Interviewer: The starting design is an 88-residue minibinder against a DUF6894 family protein from Phyllobacteriaceae.

Target: MPRYFFHIDNGSQAPDPEGTEMSGVDEARAEAISLAGAVLRELDGAFWHQGSPWTMHVTDERNRLLFSLHFGAEVPTGEVTYRPRGGKDD

Starting binder: SINFYNMSESEIEEYLRRVRRRMRGMSEIRARQFLYLLFNSIAGMSKSKSKAAELSRKFDRVQSDPDSTPEDLIEVLKELLRLLGEEQ

Co-folded model of the target and the binder:
């Protein structure tokens, strides 16, 4: 079975030294989401104060980057009104 | 939300109960991966990079020990939370 590695970067790098065998990239995506959700819930928003996003890089055994997940927050530096695109010409 | 820089011992124990609760239903392999990712996410917050790096090496040694359990990894996480609790 292919082996996938789930590396964390949140200002400091934490490589996954062991990896996990899975059937393919679809399972690796599901696992990445599951692990990220669990970790982010237990960080309880603490990364708001780090200045860096929380990032997971998923690689195969050859260190090819398959995908990355990014979770971060941005606070506007001035007054910004959010206007969703949904208006239509009447 | 949790302030990792100011946790008392009782707050650390309450947080660890929360972590254990999330691990319920996980396989041992998934629990260890979850603890590894959580540990290193919190370790990245430490103001003492050398002490956090030493704890990360301890975590890796415990993880690699075939006789270790996920609870042994939680004990290393507890040491990390105490380290952050001493940082102001």
């Amino acid at each position: 079975m292919p082996r996938y590695f789930f590396h964390i970067d949140n200002g400091s790098q934490a490589p996954d030294p062991e990896g996990t065998e899975m059937s393919g990239v679809d399972e690796a995506r599901a696992e990445a989401i599951s692990l990220a959700g669990a970790v982010l819930r237990e960080l309880d928003g603490a990364f708001w104060h780090q200045g860096s996003p929380w990032t997971m890089h998923v690689t195969d055994e050859r260190n090819r980057l398959l995908f990355s997940l990014h979770f971060g927050a941005e606070v506007p530096t001035g007054e910004v009104t959010y206007r969703p695109r949904g208006g239509k010409d009447d | 939300s949790i302030n990792f820089y100011n946790m008392s011992e009782s707050e650390i124990e309450e947080y660890l109960r929360r972590v254990r609760r999330r691990m319920r239903g996980m396989s041992e392999i998934r629990a260890r991966q979850f603890l590894y990712l959580l540990f290193n996410s919190i370790a990245g917050m430490s103001k003492s990079k050398s002490k956090a790096a030493e704890l990360s090496r301890k975590f890796d040694r415990v993880q690699s020990d075939p006789d270790s359990t996920p609870e042994d990894l939680i004990e290393v996480l507890k040491e990390l939370l105490r380290l952050l609790g001493e940082e102001q």

How does it sit?

Designer: Its second helix lays F34, L37 and L38 across a hydrophobic patch formed by target I8, L35, V39 and L43. Its first helix and N-terminal loop meet the acidic target pair E42 and D44. Every structure and outcome here is a computed prediction, not a measurement.

Interviewer: The first round combines I2V, L37V and L38N. Binder I2 holds target D44, while the leucines cover the patch and target E42. How does it compare with the reference, our best design so far?

Designer: It is predicted to bind far worse, with no reliable placement on the target. Shrinking one central leucine and making the other polar may undermine the hydrophobic contact, though the substitutions can't be separated.

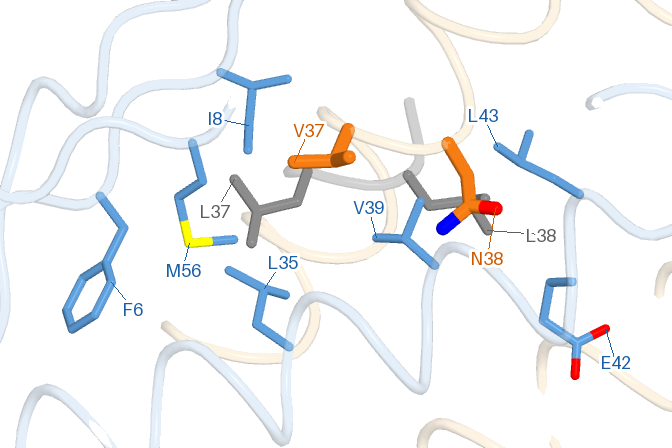
L37V and L38N near target I8, L35, V39 and L43, with old side chains gray, new ones orange and target residues blue. Here and below, any dashes link polar atoms that lie close in one sampled model; a bond that most other predictions lack is treated as absent in the text.

Interviewer: R18W replaces the first-helix arginine that forms salt bridges with target E42 and D44. How would you classify it?

Designer: Detrimental to predicted affinity. Tryptophan only grazes target E42, and losing the positive charge beside two carboxylates probably explains the cost.

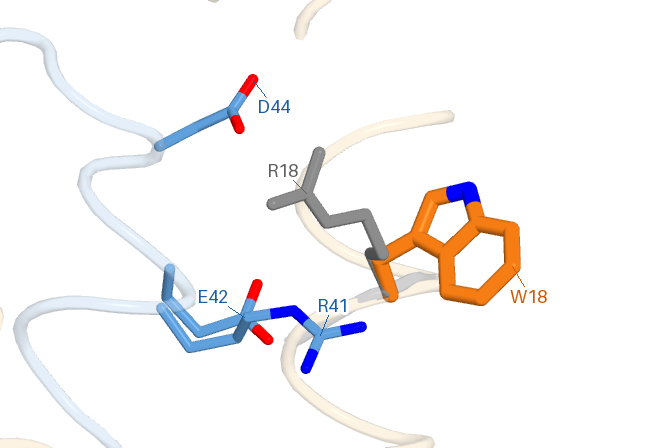
R18W beside target R41, E42 and D44.

Interviewer: Next come S1F, F34Y and L38M. S1 brushes target D44, F34 covers target A38, V39 and E42, and L38 meets target E42 and L43. Verdict?

Designer: Predicted to be detrimental. F1 reaches target G45, but Y34 loses target E42 and M38 trades target L43 for V39. The central fit may be disturbed.

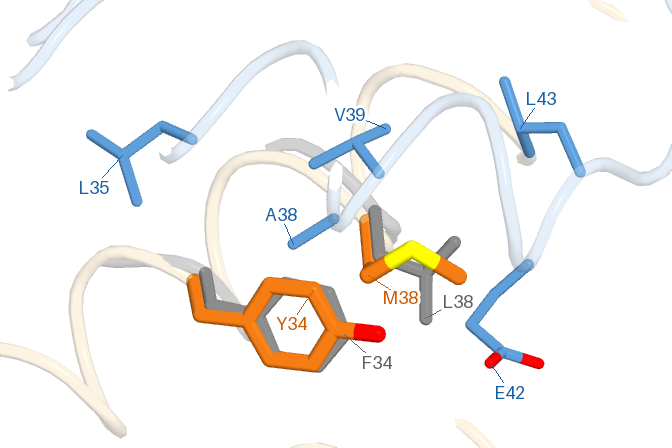
F34Y and L38M near target A38, V39, E42 and L43.

Interviewer: How do I2N, F4G and L38S compare? The old residues rest against target D44, A46 and the E42–L43 pair, respectively.

Designer: The model expects worse binding. All three positions lose most or all contact, and binder Y15 loses its hydrogen bond to target E42. Small or polar replacements likely leave too little hydrophobic surface.

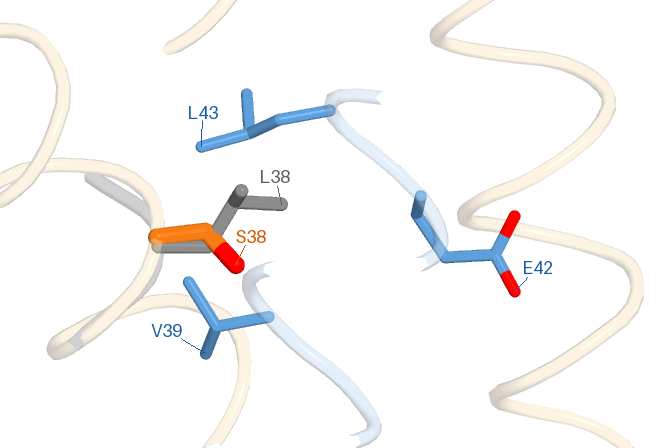
L38S near target V39, E42 and L43.

Interviewer: Q33E changes a second-helix glutamine that hydrogen-bonds to target D16 and touches target L35. What is its effect?

Designer: Neutral in the prediction. Glutamate adds contact with target F6 but puts a negative charge near target D16, and these may cancel.

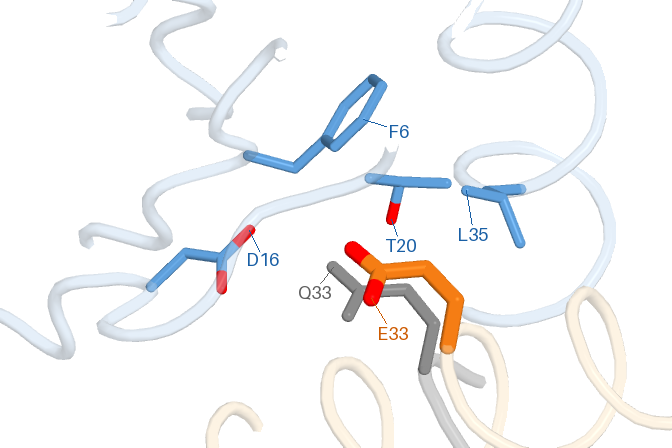
Q33E among target F6, D16, T20 and L35.

Interviewer: And your verdict on M45W? That methionine, late in the second helix, lies against target A46 and Q50.

Designer: Computed as neutral. Tryptophan keeps both, adds target L43 and hydrogen-bonds to target Q50. There seems to be room for bulk, but little reward.

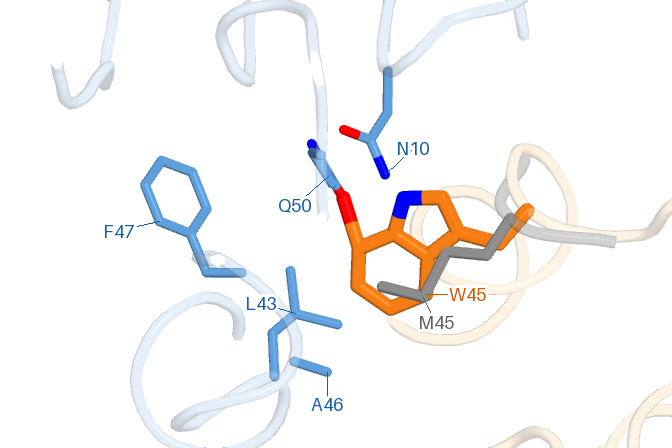
M45W near target L43, A46 and Q50.

Interviewer: Now R22H, G44F and K49A. R22 pairs with target E42 beside the like-charged target R41, G44 skims target N10 and S12, and K49 has no stable contact. How does this compare?

Designer: Predicted binding is comparable. H22 hydrogen-bonds to target E42, and F44 covers target N10, S12 and A14. Less repulsion and added contact may offset the lost salt bridge.

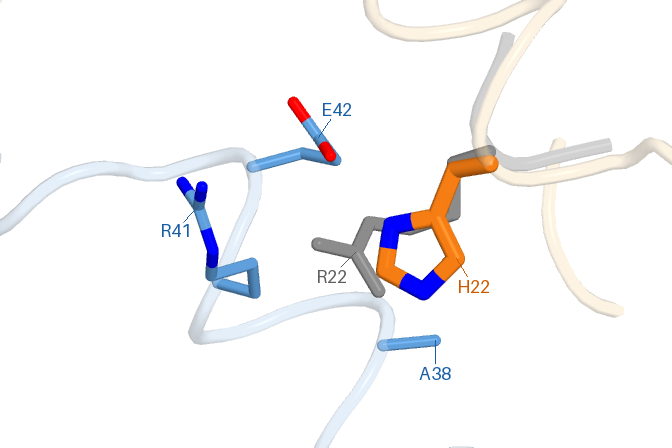
R22H beside target A38, R41 and E42.

Interviewer: Classify F4A, Y15I and L37A. F4 touches target A46, Y15 hydrogen-bonds to target E42's backbone, and L37 spans target I8, L35 and V39.

Designer: Detrimental, the model says. A4 loses contact, I15 hardly reaches the target, and A37 keeps only target L35. Trimming three side chains probably loosens the fit.

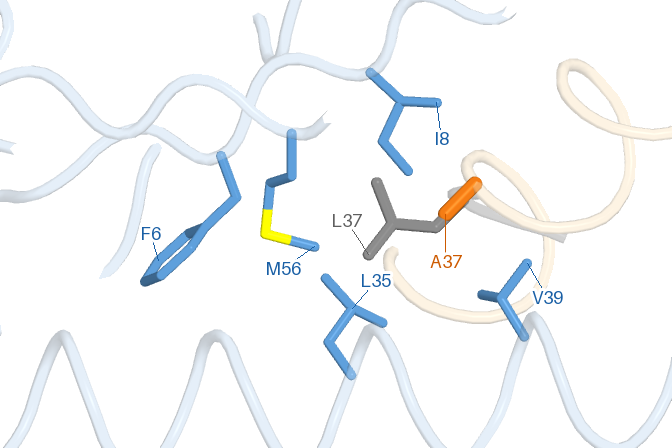
L37A near target I8, L35 and V39.

Interviewer: The reference is still the start, with Q33 touching target D16 and L35. Verdict on Q33R?

Designer: Predicted to be beneficial, so it becomes the reference. Arginine lies against target F6 and L35 and hydrogen-bonds to target T20. Glutamate also reached that phenylalanine without benefit, so the new bond or a positive charge in acidic surroundings likely matters.

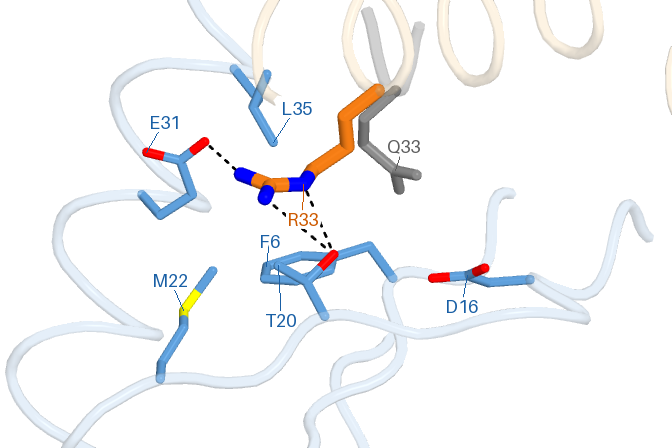
Q33R among target F6, D16, T20, E31 and L35.

Interviewer: How do Y36R, N40H and S64A compare? Y36 lines the target's P15–P17 loop, N40 touches target A14, and S64 grazes target E18.

Designer: Predicted binding is better, and all three carry forward. R36 forms a salt bridge with target D16 and hydrogen-bonds to target F6's backbone. H40 keeps target A14, while A64 has no lasting contact. Charge pairing may help, but no substitution is isolated.

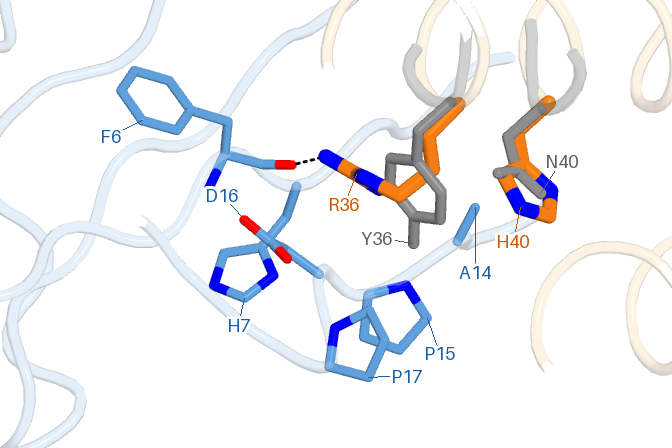
Y36R and N40H near target F6, A14 and D16.

Interviewer: What is the effect of I2V, L37I and S41V? I2 holds target D44, and L37 now meets target F6, I8 and L35. S41 touches target L43 and hydrogen-bonds to target N10 and W54.

Designer: Enhancing in the prediction, making this the reference. V2 gains a backbone hydrogen bond with target A46, I37 covers target I8, L35 and V39, and V41 nestles against target L43 and W54. Binder F4 and Y5 also reach target Q50. Together, the branched hydrophobic residues may fit more snugly.

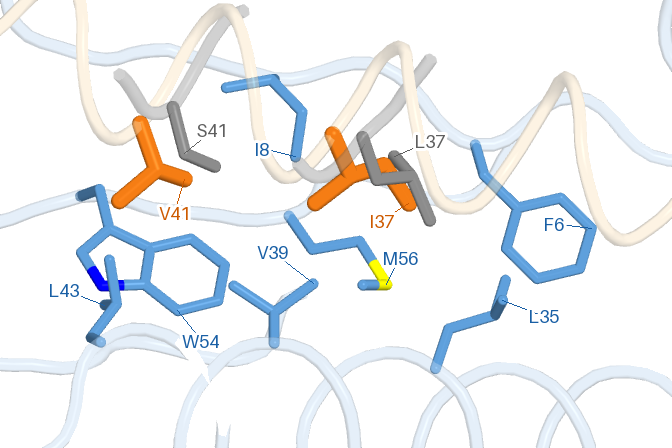
L37I and S41V near target I8, L35, V39, L43 and W54.

Interviewer: Verdict on R18W, L38F and A43F? R18 bridges target E42 and D44, L38 meets target V39 and E42, and A43 skims target N10.

Designer: Predicted to be severely detrimental. W18 again forfeits both salt bridges, F38 adds target L43, and F43 remains peripheral. R18W hurts alone, so it probably contributes.

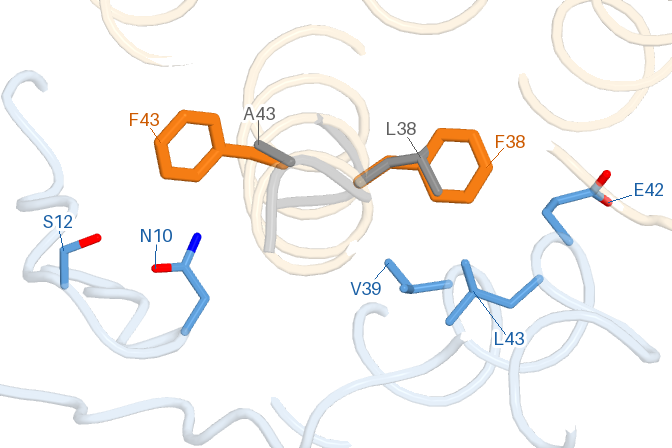
L38F and A43F near target N10, V39, E42 and L43.

Interviewer: How does L38F compare when joined by F4H and R30I? Besides those L38 contacts, F4 holds target A46 and Q50, and R30 pairs with target E31.

Designer: Binding is expected to be worse. F38 again reaches target L43, but H4 disengages, I30 loses the salt bridge, and binder V2 and Y5 let go. The loosened N-terminal loop may be responsible.

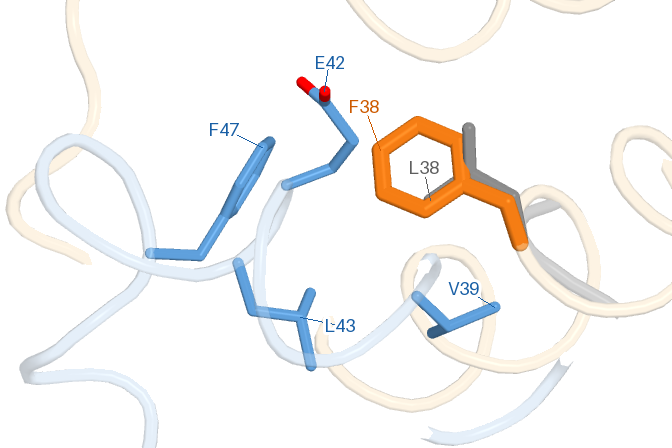
L38F near target V39, E42 and L43.

Interviewer: Classify Y5H, Y15F and I37V. Y5 touches target Q50, Y15 bonds to target E42's backbone, and I37 sits in the patch.

Designer: Neutral for predicted affinity. H5 hydrogen-bonds to target Q50, F15 keeps contact without its bond, and V37 loses target L35. Valine is tolerated here, suggesting it wasn't the first round's only problem.

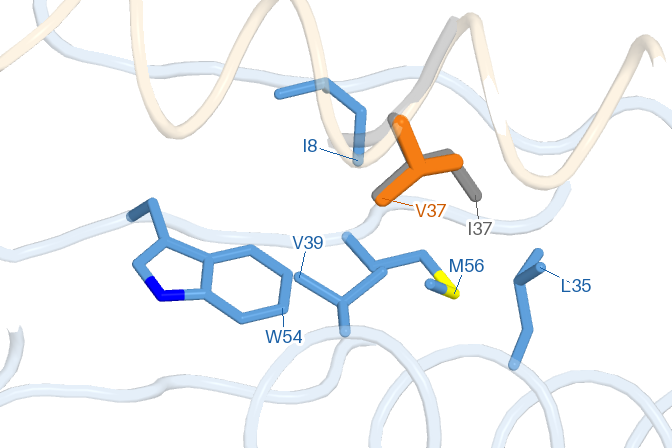
I37V near target I8, L35 and V39.

Interviewer: Verdict on Y15W, replacing that same tyrosine against target E42?

Designer: Neutral as modelled. Tryptophan preserves both the contact and the backbone hydrogen bond, so various aromatic rings seem acceptable.

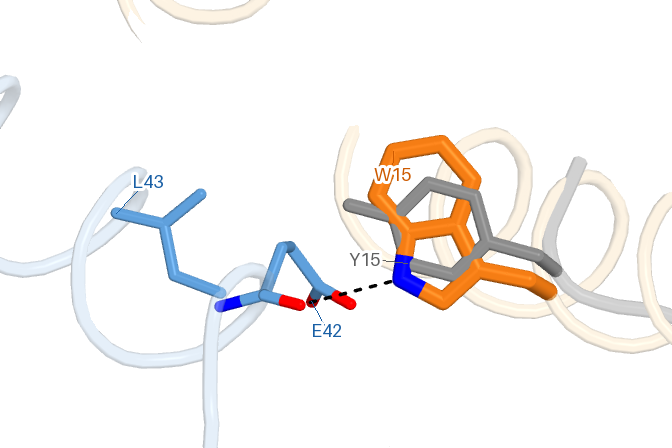
Y15W beside target E42 and L43.

Interviewer: How do R30K, R33Q and R36M compare? R30 and R33 now both pair with target E31, and R33 also touches target F6, T20 and L35. R36 has shifted to target P15 and P17.

Designer: Predicted binding is comparable. K30 hydrogen-bonds to target S34, Q33 bonds to target D16 and T20, and M36 rests against target D16. The new contacts may compensate for the lost salt bridges.

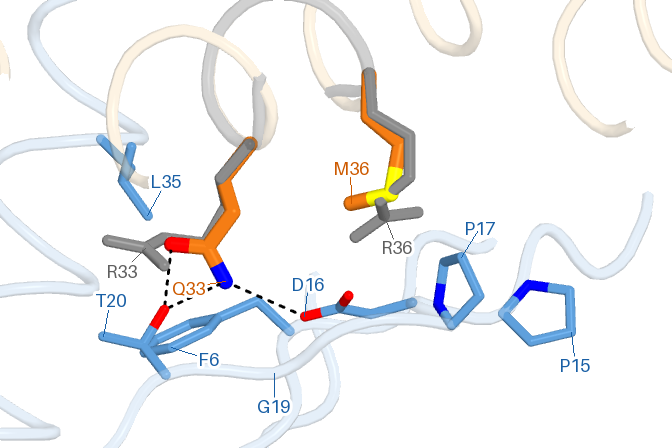
R33Q and R36M near target P15, D16, T20 and L35.

Interviewer: Classify V2I, R33Q and R36Y. V2 holds target D44 and A46, and the arginines have the contacts just described.

Designer: Strongly detrimental in the prediction. I2 keeps those contacts and Y36 bonds to the target's A14–D16 backbone, but Q33 loses target T20 and E31, and binder R32 loses its salt bridge with target E18. Weaker charge pairing may contribute, though the previous round tolerates losing both arginines, so the contacts don't fully explain the drop.

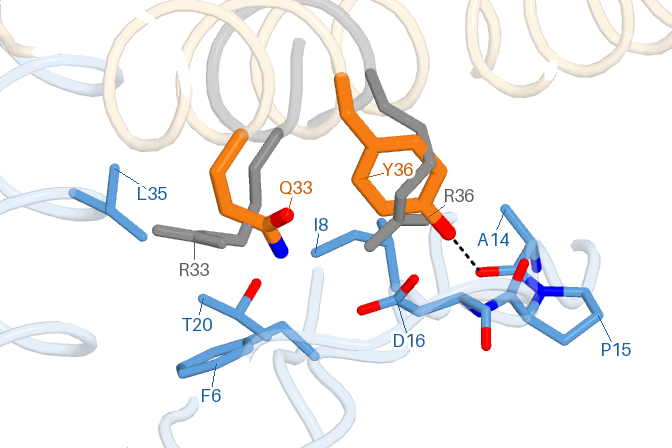
R33Q and R36Y near target F6, A14, P15, D16 and L35.

Interviewer: Which design is best overall?

Designer: The one carrying I2V, Q33R, Y36R, L37I, N40H, S41V and S64A. It is predicted to bind far better than the start, with a confidently modelled interface.

Final binder: SVNFYNMSESEIEEYLRRVRRRMRGMSEIRARRFLRILFHVIAGMSKSKSKAAELSRKFDRVQADPDSTPEDLIEVLKELLRLLGEEQ

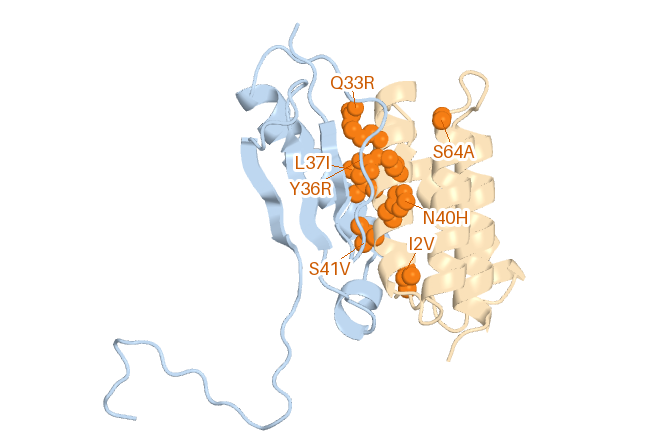
The final complex, with the target pale blue, the binder pale orange and side chains that differ from the start as orange spheres.

Interviewer: What does this target want from a binder?

Designer: The predictions favor a hydrophobic center, with binder F34, I37, L38 and V41 covering the target's patch and W54. Around it, they favor arginine at 18 for target E42 and D44, and at 33 for target T20 and E31. Arginine at 36 suits the acidic loop, though it isn't indispensable. They also favor an aromatic at 15, and V2 and F4 against target D44, A46 and Q50.

Avoid tryptophan at 18, and be wary of alanine at 37 or replacing F4 or L38. Those last three changes appear only in combinations, but each such design is predicted to bind worse.